Mutational analysis of a nanobody designed against Protein C10

The target was Protein C10 from Endopterygota, with the sequence: MASVPGFTLETAKAILTDVLTALNTPENLQKLAEAKENSGNEMLKMMQFVFPLVTQIQMDIIKNYGFPEGREGTVQFAQLIRALEREDSEIAQLHNQVRSYFLPPVTINSSTEASL

The starting nanobody, numbered sequentially along its chain, was: QVQLVESGGGMVQPGGSLRLSCAASGFTFDDADMSWVRRAPGKGPEWVSYIDSGSSLILYADSVKGRFTISRDNAKNTLYLQMNSLKPEDTALYYCARVDLDGGFDVYWGQGTQVTVSS

A model of the two together, with the target as the first chain:
């Protein structure tokens, strides 16, 4: 497992892209669809079934870039992305796409246009 | 400490409108993603809508799409929910919620504001 390279805009985009690629595999899409179906809009079920699944997929990716395993790595990654997204709209857009996987029932919308 | 104070609830007839407000303090509102969550009698909390810190990602539960509009005013540390075409099924205690999705799933919400839609 490689250590975190100098954390740059390019590295952040690569990581977010890898996370989105992992979320979009047929296997993970099927798991997510089942979790979201079981949860509906019930917050407690979303926290039990959807949130851990999305977080685990994200953790599996970011550890390959040298982030600590578990919550510490996820928090470090989120803090770095939050700082960078203020300065780069592509990072903000990619980050929004990742966040939308946590929230059922959604279709990803990259603008302030009407939601589903 | 985090404080979220909801207001604007009340009684309306079906088809009516209400606008909820949520005053936020004790954290940097501009950095927070926010949601509205509701709890109908005898049910658990149901997610209603989400807006990110920059208002670039806005999402709604299917049951409220086209009728509810979430917005925020970061200068006033205030979250809003415009509710139109209200139905009896919308009767609930509505909570303003801060949802931290950074691996901890910390959710903070206020005391709620009651919305009652009855004929």
């Amino acid at each position: 497992m490689a250590s975190v390279p100098g954390f740059t805009l390019e590295t952040a985009k690569a990581i977010l892209t890898d996370v989105l690629t992992a979320l979009n595999t047929p296997e993970n899409l099927q798991k997510l669809a089942e979790a979201k179906e079981n949860s509906g809009n019930e917050m407690l079920k979303m926290m039990q079934f959807v949130f851990p699944l999305v977080t685990q997929i994200q953790m599996d990716i970011i550890k390959n870039y040298g982030f600590p395993e578990g919550r510490e790595g996820t928090v470090q990654f989120a803090q770095l992305i939050r700082a960078l997204e203020r300065e780069d709209s592509e990072i903000a857009q990619l980050h929004n796409q990742v966040r939308s996987y946590f929230l059922p029932p959604v279709t990803i919308n990259s603008s302030t246009e009407a939601s589903l | 400490q985090v404080q979220l104070v909801e207001s604007g609830g009340g009684m309306v007839q079906p088809g009516g409108s209400l606008r909820l407000s949520c005053a936020a303090s004790g954290f940097t509102f501009d950095d927070a993603d926010m949601s509205w969550v509701r709890r109908a009698p005898g049910k658990g909390p149901e997610w209603v809508s989400y807006i990110d810190s920059g208002s670039s990602l806005i999402l709604y539960a299917d049951s409220v799409k086209g009728r509810f509009t979430i917005s925020r005013d970061n200068a006033k540390n205030t979250l809003y929910l415009q509710m139109n075409s209200l139905k009896p099924e919308d009767t609930a205690l509505y909570y303003c919620a801060r949802v931290d999705l950074d691996g901890g799933f910390d959710v903070y919400w206020g005391q709620g504001t009651q919305v009652t839609v009855s004929s």

All structures and effects on binding described here were predicted by computation, and none was measured.

1. The starting nanobody served as the initial reference. D102R reversed the charge of a CDR3 aspartate that lay against target A78. The mutant was predicted to bind more weakly and was discarded. It could not be placed reliably on the target, so its contacts were unknown, but a positive charge may have been poorly suited to a surface bearing R82 and R99.

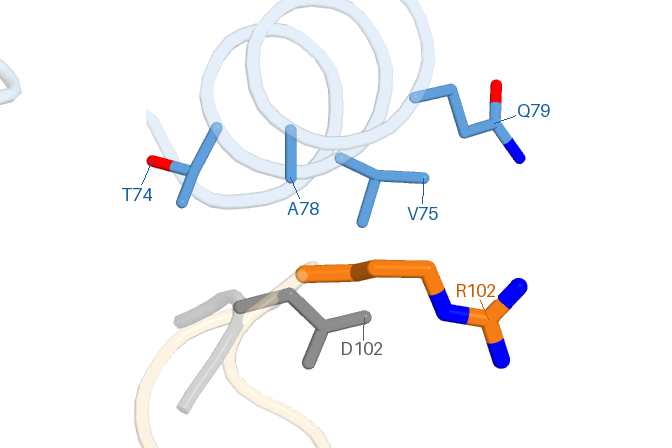
D102R is shown with the old side chain in gray, the new one in orange and target residues T74, V75, A78 and Q79 in blue. Here and below, any dashes link polar atoms that lie close in one sampled model; some don't hold up in repeat predictions, and the text doesn't count them.

2. I58H altered a CDR2 residue that had no stable contact with the target. Predicted binding was essentially unchanged, and the reference was retained. H58 formed a backbone-to-backbone hydrogen bond with target N109, while binder W47 came to rest on target V106. These additions apparently contributed little overall.

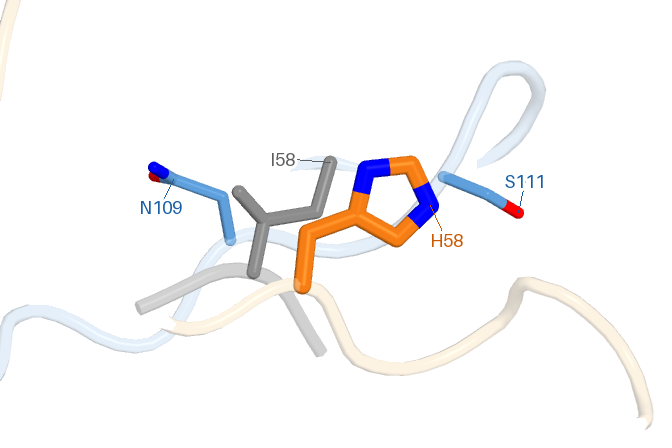
I58H is shown with target residues N109 and S111.

3. F105L removed a CDR3 aromatic ring that lay across target F51, P52, T55 and F102. The modelled interface neither improved nor deteriorated, and the mutation was not kept. Leucine reached only F51, which suggested that a smaller hydrophobic contact was sufficient in this background.

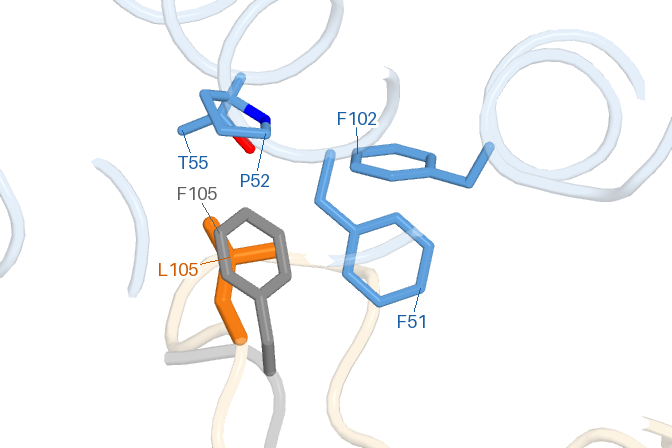
F105L appears beside target F51, P52, T55 and F102.

4. S53L+S55G+L57D+F105I combined three CDR2 mutations with another replacement of the ring facing target F51. In the reference, S53 grazed target R82, S55 had no stable partner and L57 rested on target N96. The mutant was expected to be a weaker binder and was set aside. No reliable binding geometry emerged, and the loss could not be assigned to any one mutation.

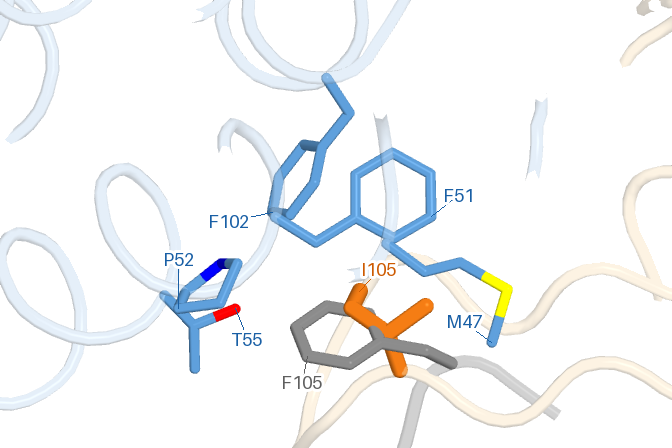
F105I is shown with target M47, F51, P52, T55 and F102.

5. S56N substituted an amide for a CDR2 serine that hydrogen-bonded to target N96. No appreciable change in binding was predicted, so the reference stood. The asparagine only brushed N96, implying that the original hydrogen bond was dispensable at this stage.

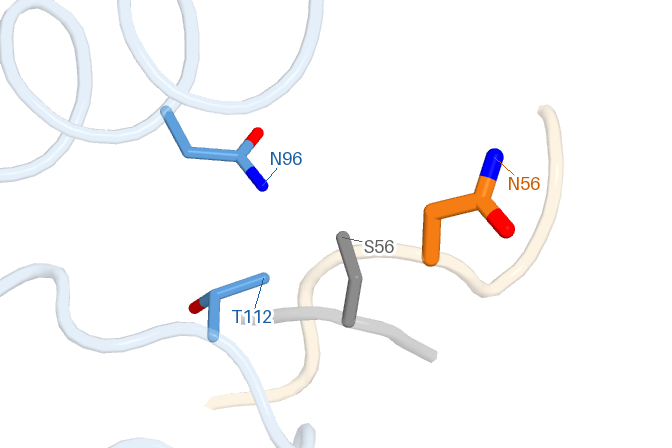
S56N appears with target residues N96 and T112.

6. A32S+S53V+S55G+L101V affected all three CDRs. Binder A32 and S55 lacked persistent contacts, S53 lightly touched target R82, and L101 lay against target F51 and F102. This combination was predicted to weaken binding greatly and was rejected. The complex could not be modelled with confidence. Valine may have been too short to cover the two aromatic rings, but its effect was not isolated.

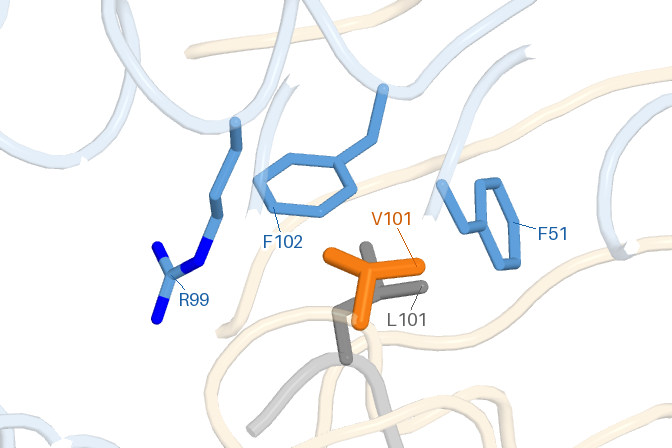
L101V is shown beside target F51, R99 and F102.

7. Y50L replaced the CDR2 tyrosine that rested on target L103. The modelled interface deteriorated, and tyrosine was retained. With no dependable structure for the mutant, the cause remained uncertain, although a branched leucine may have failed to reproduce the broad, flat packing surface of the ring.

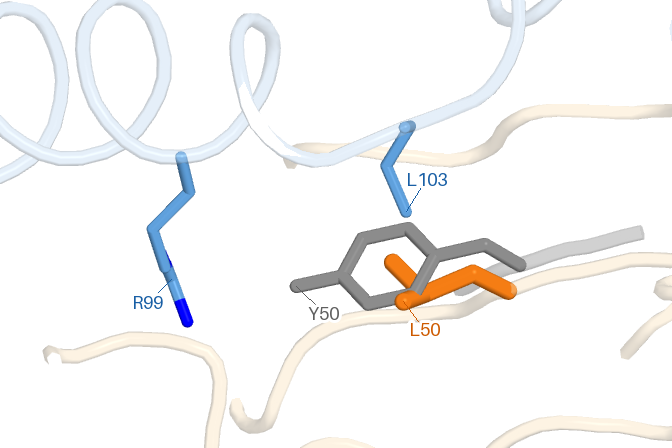
Y50L appears with target residues R99 and L103.

8. G103Y placed a large aromatic side chain at a CDR3 glycine that only skimmed target T55, R71 and T74. The mutant was predicted to bind more tightly and became the reference. Y103 made a backbone hydrogen bond to target R71 and lay along V75, A78, Q79 and R82, while binder W47 gained contact with target L103. The ring probably covered a helical face that glycine had left exposed.

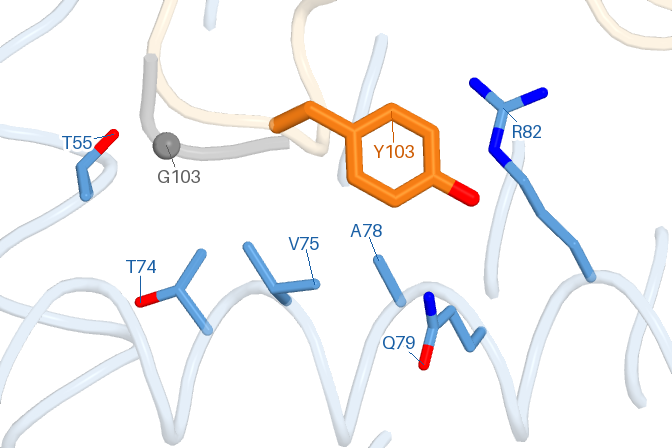
G103Y is shown with target T55, T74, V75, A78, Q79 and R82.

9. D52H exchanged a CDR2 aspartate that both lay against target R99 and formed a salt bridge with it. The modelled interface improved, and the mutation joined G103Y in the reference. Histidine stayed against R99 and hydrogen-bonded to both it and target E85. Binder S53 gained a hydrogen bond to target R82, and binder D102 gave up contacts with target A78 and H95 while forming a salt bridge to R99. Histidine, able to donate and accept hydrogen bonds, plausibly suited this patch of mixed charge better than aspartate.

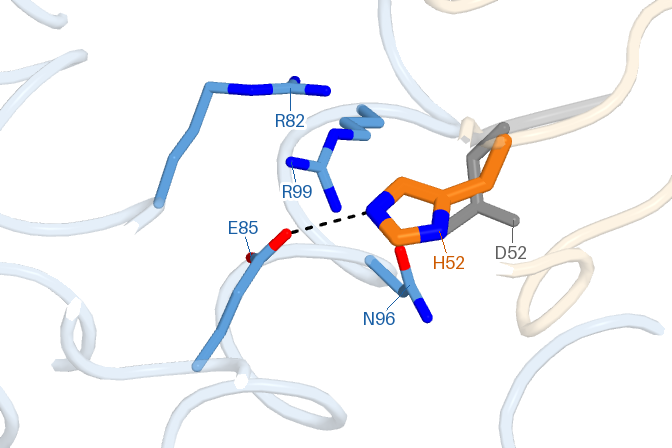
D52H appears among target R82, E85, N96 and R99.

10. L59H introduced a polar ring where a CDR2 leucine met target S100 and L103. The mutant was expected to bind about as well as the reference and was not adopted. H59 contacted target L103, P104 and V106 and hydrogen-bonded to the P104 backbone. Binder W47 gained contacts with target M43 and F51, whereas binder V99 lost M43. The gains and losses may have cancelled.

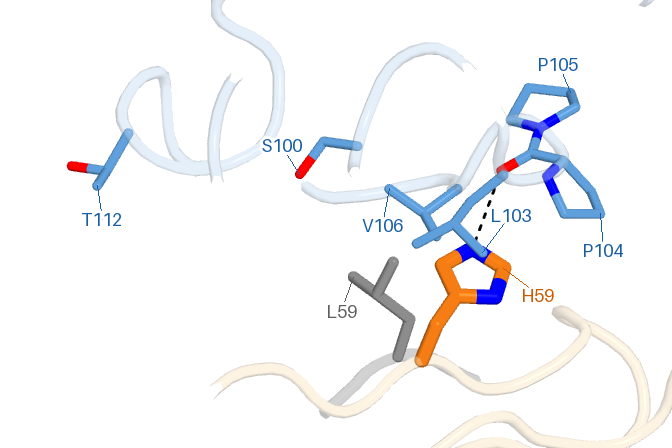
L59H is shown with target residues including S100, L103, P104 and V106.

11. S56R put a long, charged side chain in place of the serine hydrogen-bonded to target N96. The mutation was predicted to weaken binding and was dropped. Arginine made only glancing contacts with target E85, A92, N96 and S115, although binder D102 regained its bond to target H95. Since asparagine had earlier loosened the N96 contact without penalty, the size or charge of arginine was the likelier cause.

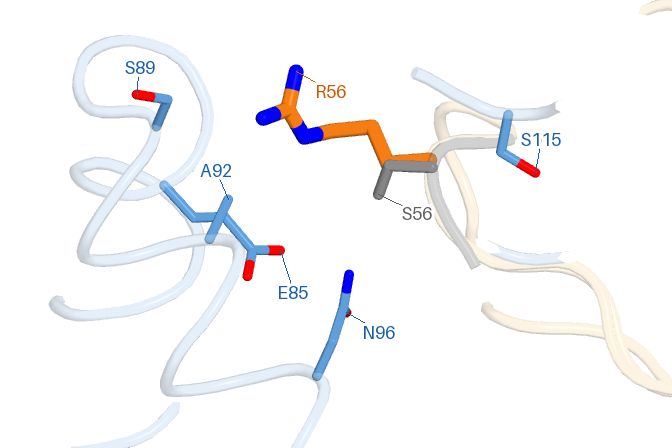
S56R appears with target E85, S89, A92, N96 and S115.

12. L57Q+Y103L+G104A+F105L changed one CDR2 residue and three consecutive CDR3 residues. L57 had contacted target N96 and R99, Y103 had covered the target helix from V75 to R82, G104 had grazed target R71 and T74, and F105 had rested on target F51 and P52. The mutant was predicted to bind more weakly, leaving the reference in place. Q57 and A104 made hydrogen bonds to target R99 and R71, respectively, but L103 retained only target V75 and A78, and L105 had no stable partner. Lost aromatic packing may have outweighed the new polar contacts, though no single mutation could be blamed.

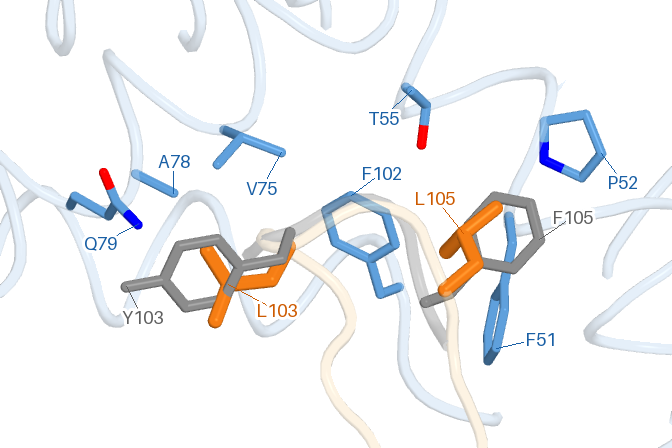
Y103L and F105L are shown with target residues including F51, P52, V75 and A78.

13. S56T+L59H+L101F+F105W altered CDR2 and CDR3 together. Beforehand, S56 bonded to target N96, L59 met target S100 and L103, L101 touched target F51, F102 and L103, and F105 lay on target F51 and P52. The mutant was expected to be a stronger binder, and all four mutations entered the reference. T56 and F101 kept their predecessors' partners, H59 retained L103, and W105 additionally reached target T55. Binder Y60, V99 and D102 gained contacts with target L116, F51 and H95, respectively. The larger rings may have filled the hydrophobic patch more completely, but the benefit could be credited only to the set.

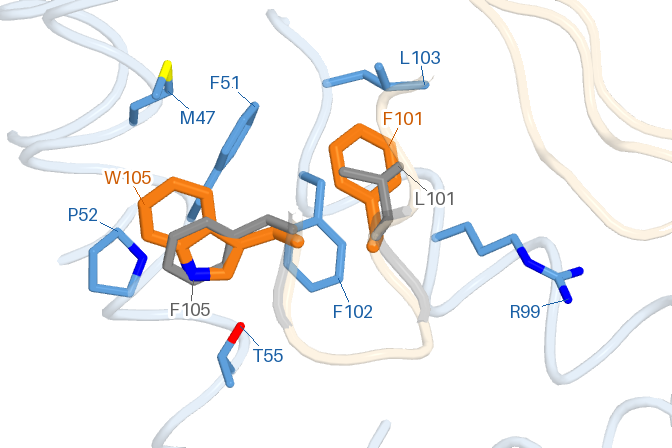
L101F and F105W appear with target residues including F51, P52, T55, F102 and L103.

14. F101I replaced the newly installed CDR3 ring that contacted target F51, F102 and L103. The modelled interface deteriorated, so phenylalanine stayed. Isoleucine kept F51 and F102 but no longer reached L103. The salt bridge from binder D33 to target R99 also disappeared, as did the contacts just gained by binder Y60 and D102. Because leucine had also been able to reach L103, the shape of the β-branched isoleucine may have mattered more than the loss of aromaticity.

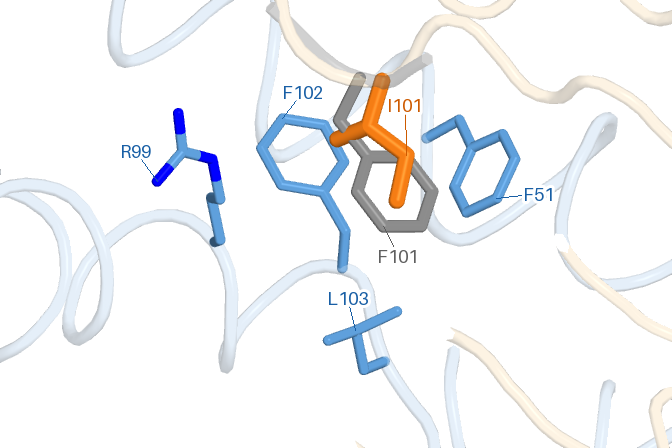
F101I is shown beside target F51, R99, F102 and L103.

15. Y50N+H52A+L57V+G104A shortened three CDR2 side chains and added a methyl group in CDR3. Y50 had rested on target L103, H52 had bonded to target E85 and R99, L57 had met target N96, and G104 had skimmed target R71 and T74. The mutant was predicted to bind far more weakly and was discarded. N50 had no persistent contact, A52 touched R99 without either hydrogen bond, V57 kept N96, and A104 grazed target T55. Binder D31 also lost its salt bridge to target R82, and T56 a hydrogen bond to N96. Removal of the two rings was a plausible cause, consistent with the earlier single mutants, but was not tested separately.

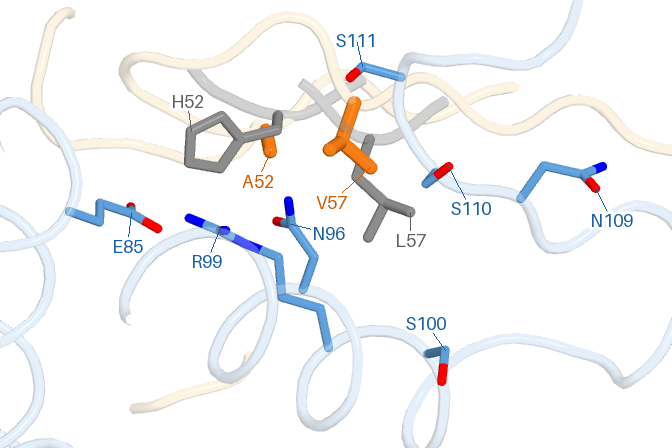
L57V and H52A appear with target residues including E85, N96, R99 and S100.

16. S53D added a negative charge at the CDR2 serine that hydrogen-bonded to target R82. The mutant was expected to be a weaker binder and was not retained. Aspartate formed salt bridges with target R82 and R86 but sat close to target E85, while binder D31 lost its own bridge to R82. Repulsion from E85 and competition for the arginine probably outweighed the new pairings.

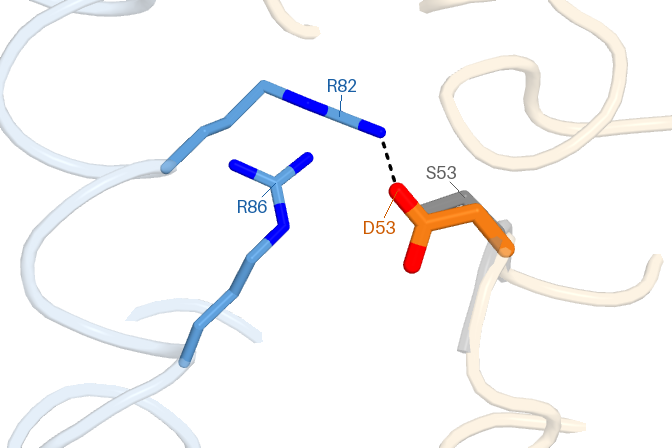
S53D is shown with target residues R82 and R86.

The best design overall was mutant 13, which carried D52H+S56T+L59H+L101F+G103Y+F105W. Its interface was modelled with confidence, and it was predicted to bind far more tightly than the starting nanobody.

Its sequence was: QVQLVESGGGMVQPGGSLRLSCAASGFTFDDADMSWVRRAPGKGPEWVSYIHSGSTLIHYADSVKGRFTISRDNAKNTLYLQMNSLKPEDTALYYCARVDFDYGWDVYWGQGTQVTVSS

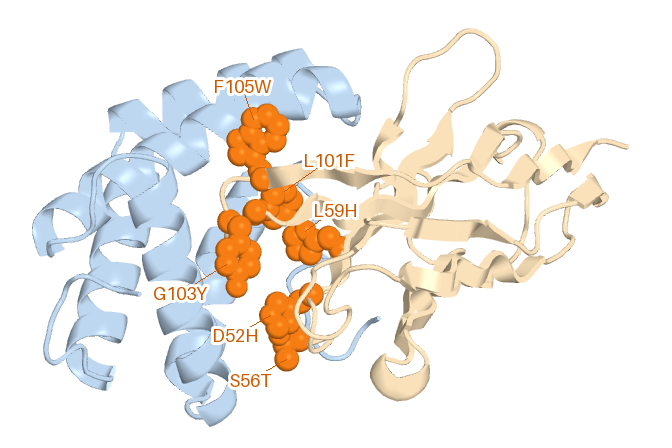
The final complex is shown with the target in pale blue, the binder in pale orange and the side chains that differ from the start as orange spheres.

Taken together, the predictions favored a binder with large hydrophobic side chains in CDR3. The clearest support was for Y103 on the target helix bearing V75 and A78, and for F101 against target F51, F102 and L103. W105 extended this packing but was tested only in combination. In CDR2, the predictions favored the ring of Y50 on target L103 and a histidine at position 52 linking target E85 and R99. Binder position 56 tolerated small, neutral polar residues, and position 59 accepted leucine or histidine.

Around these positions, the acidic binder residues D31, D33, D100, D102 and D106 paired with a group of target arginines, R71, R82, R86 and R99. Framework residues P45 and W47, which were never varied, held the target backbone at M43 and N41. The predictions disfavored arginine at binder positions 56 and 102, leucine at 50, isoleucine at 101 and the removal of several interface rings at once. They also favored neutral serine over aspartate at position 53, where even this arginine-rich target presented a nearby negative charge.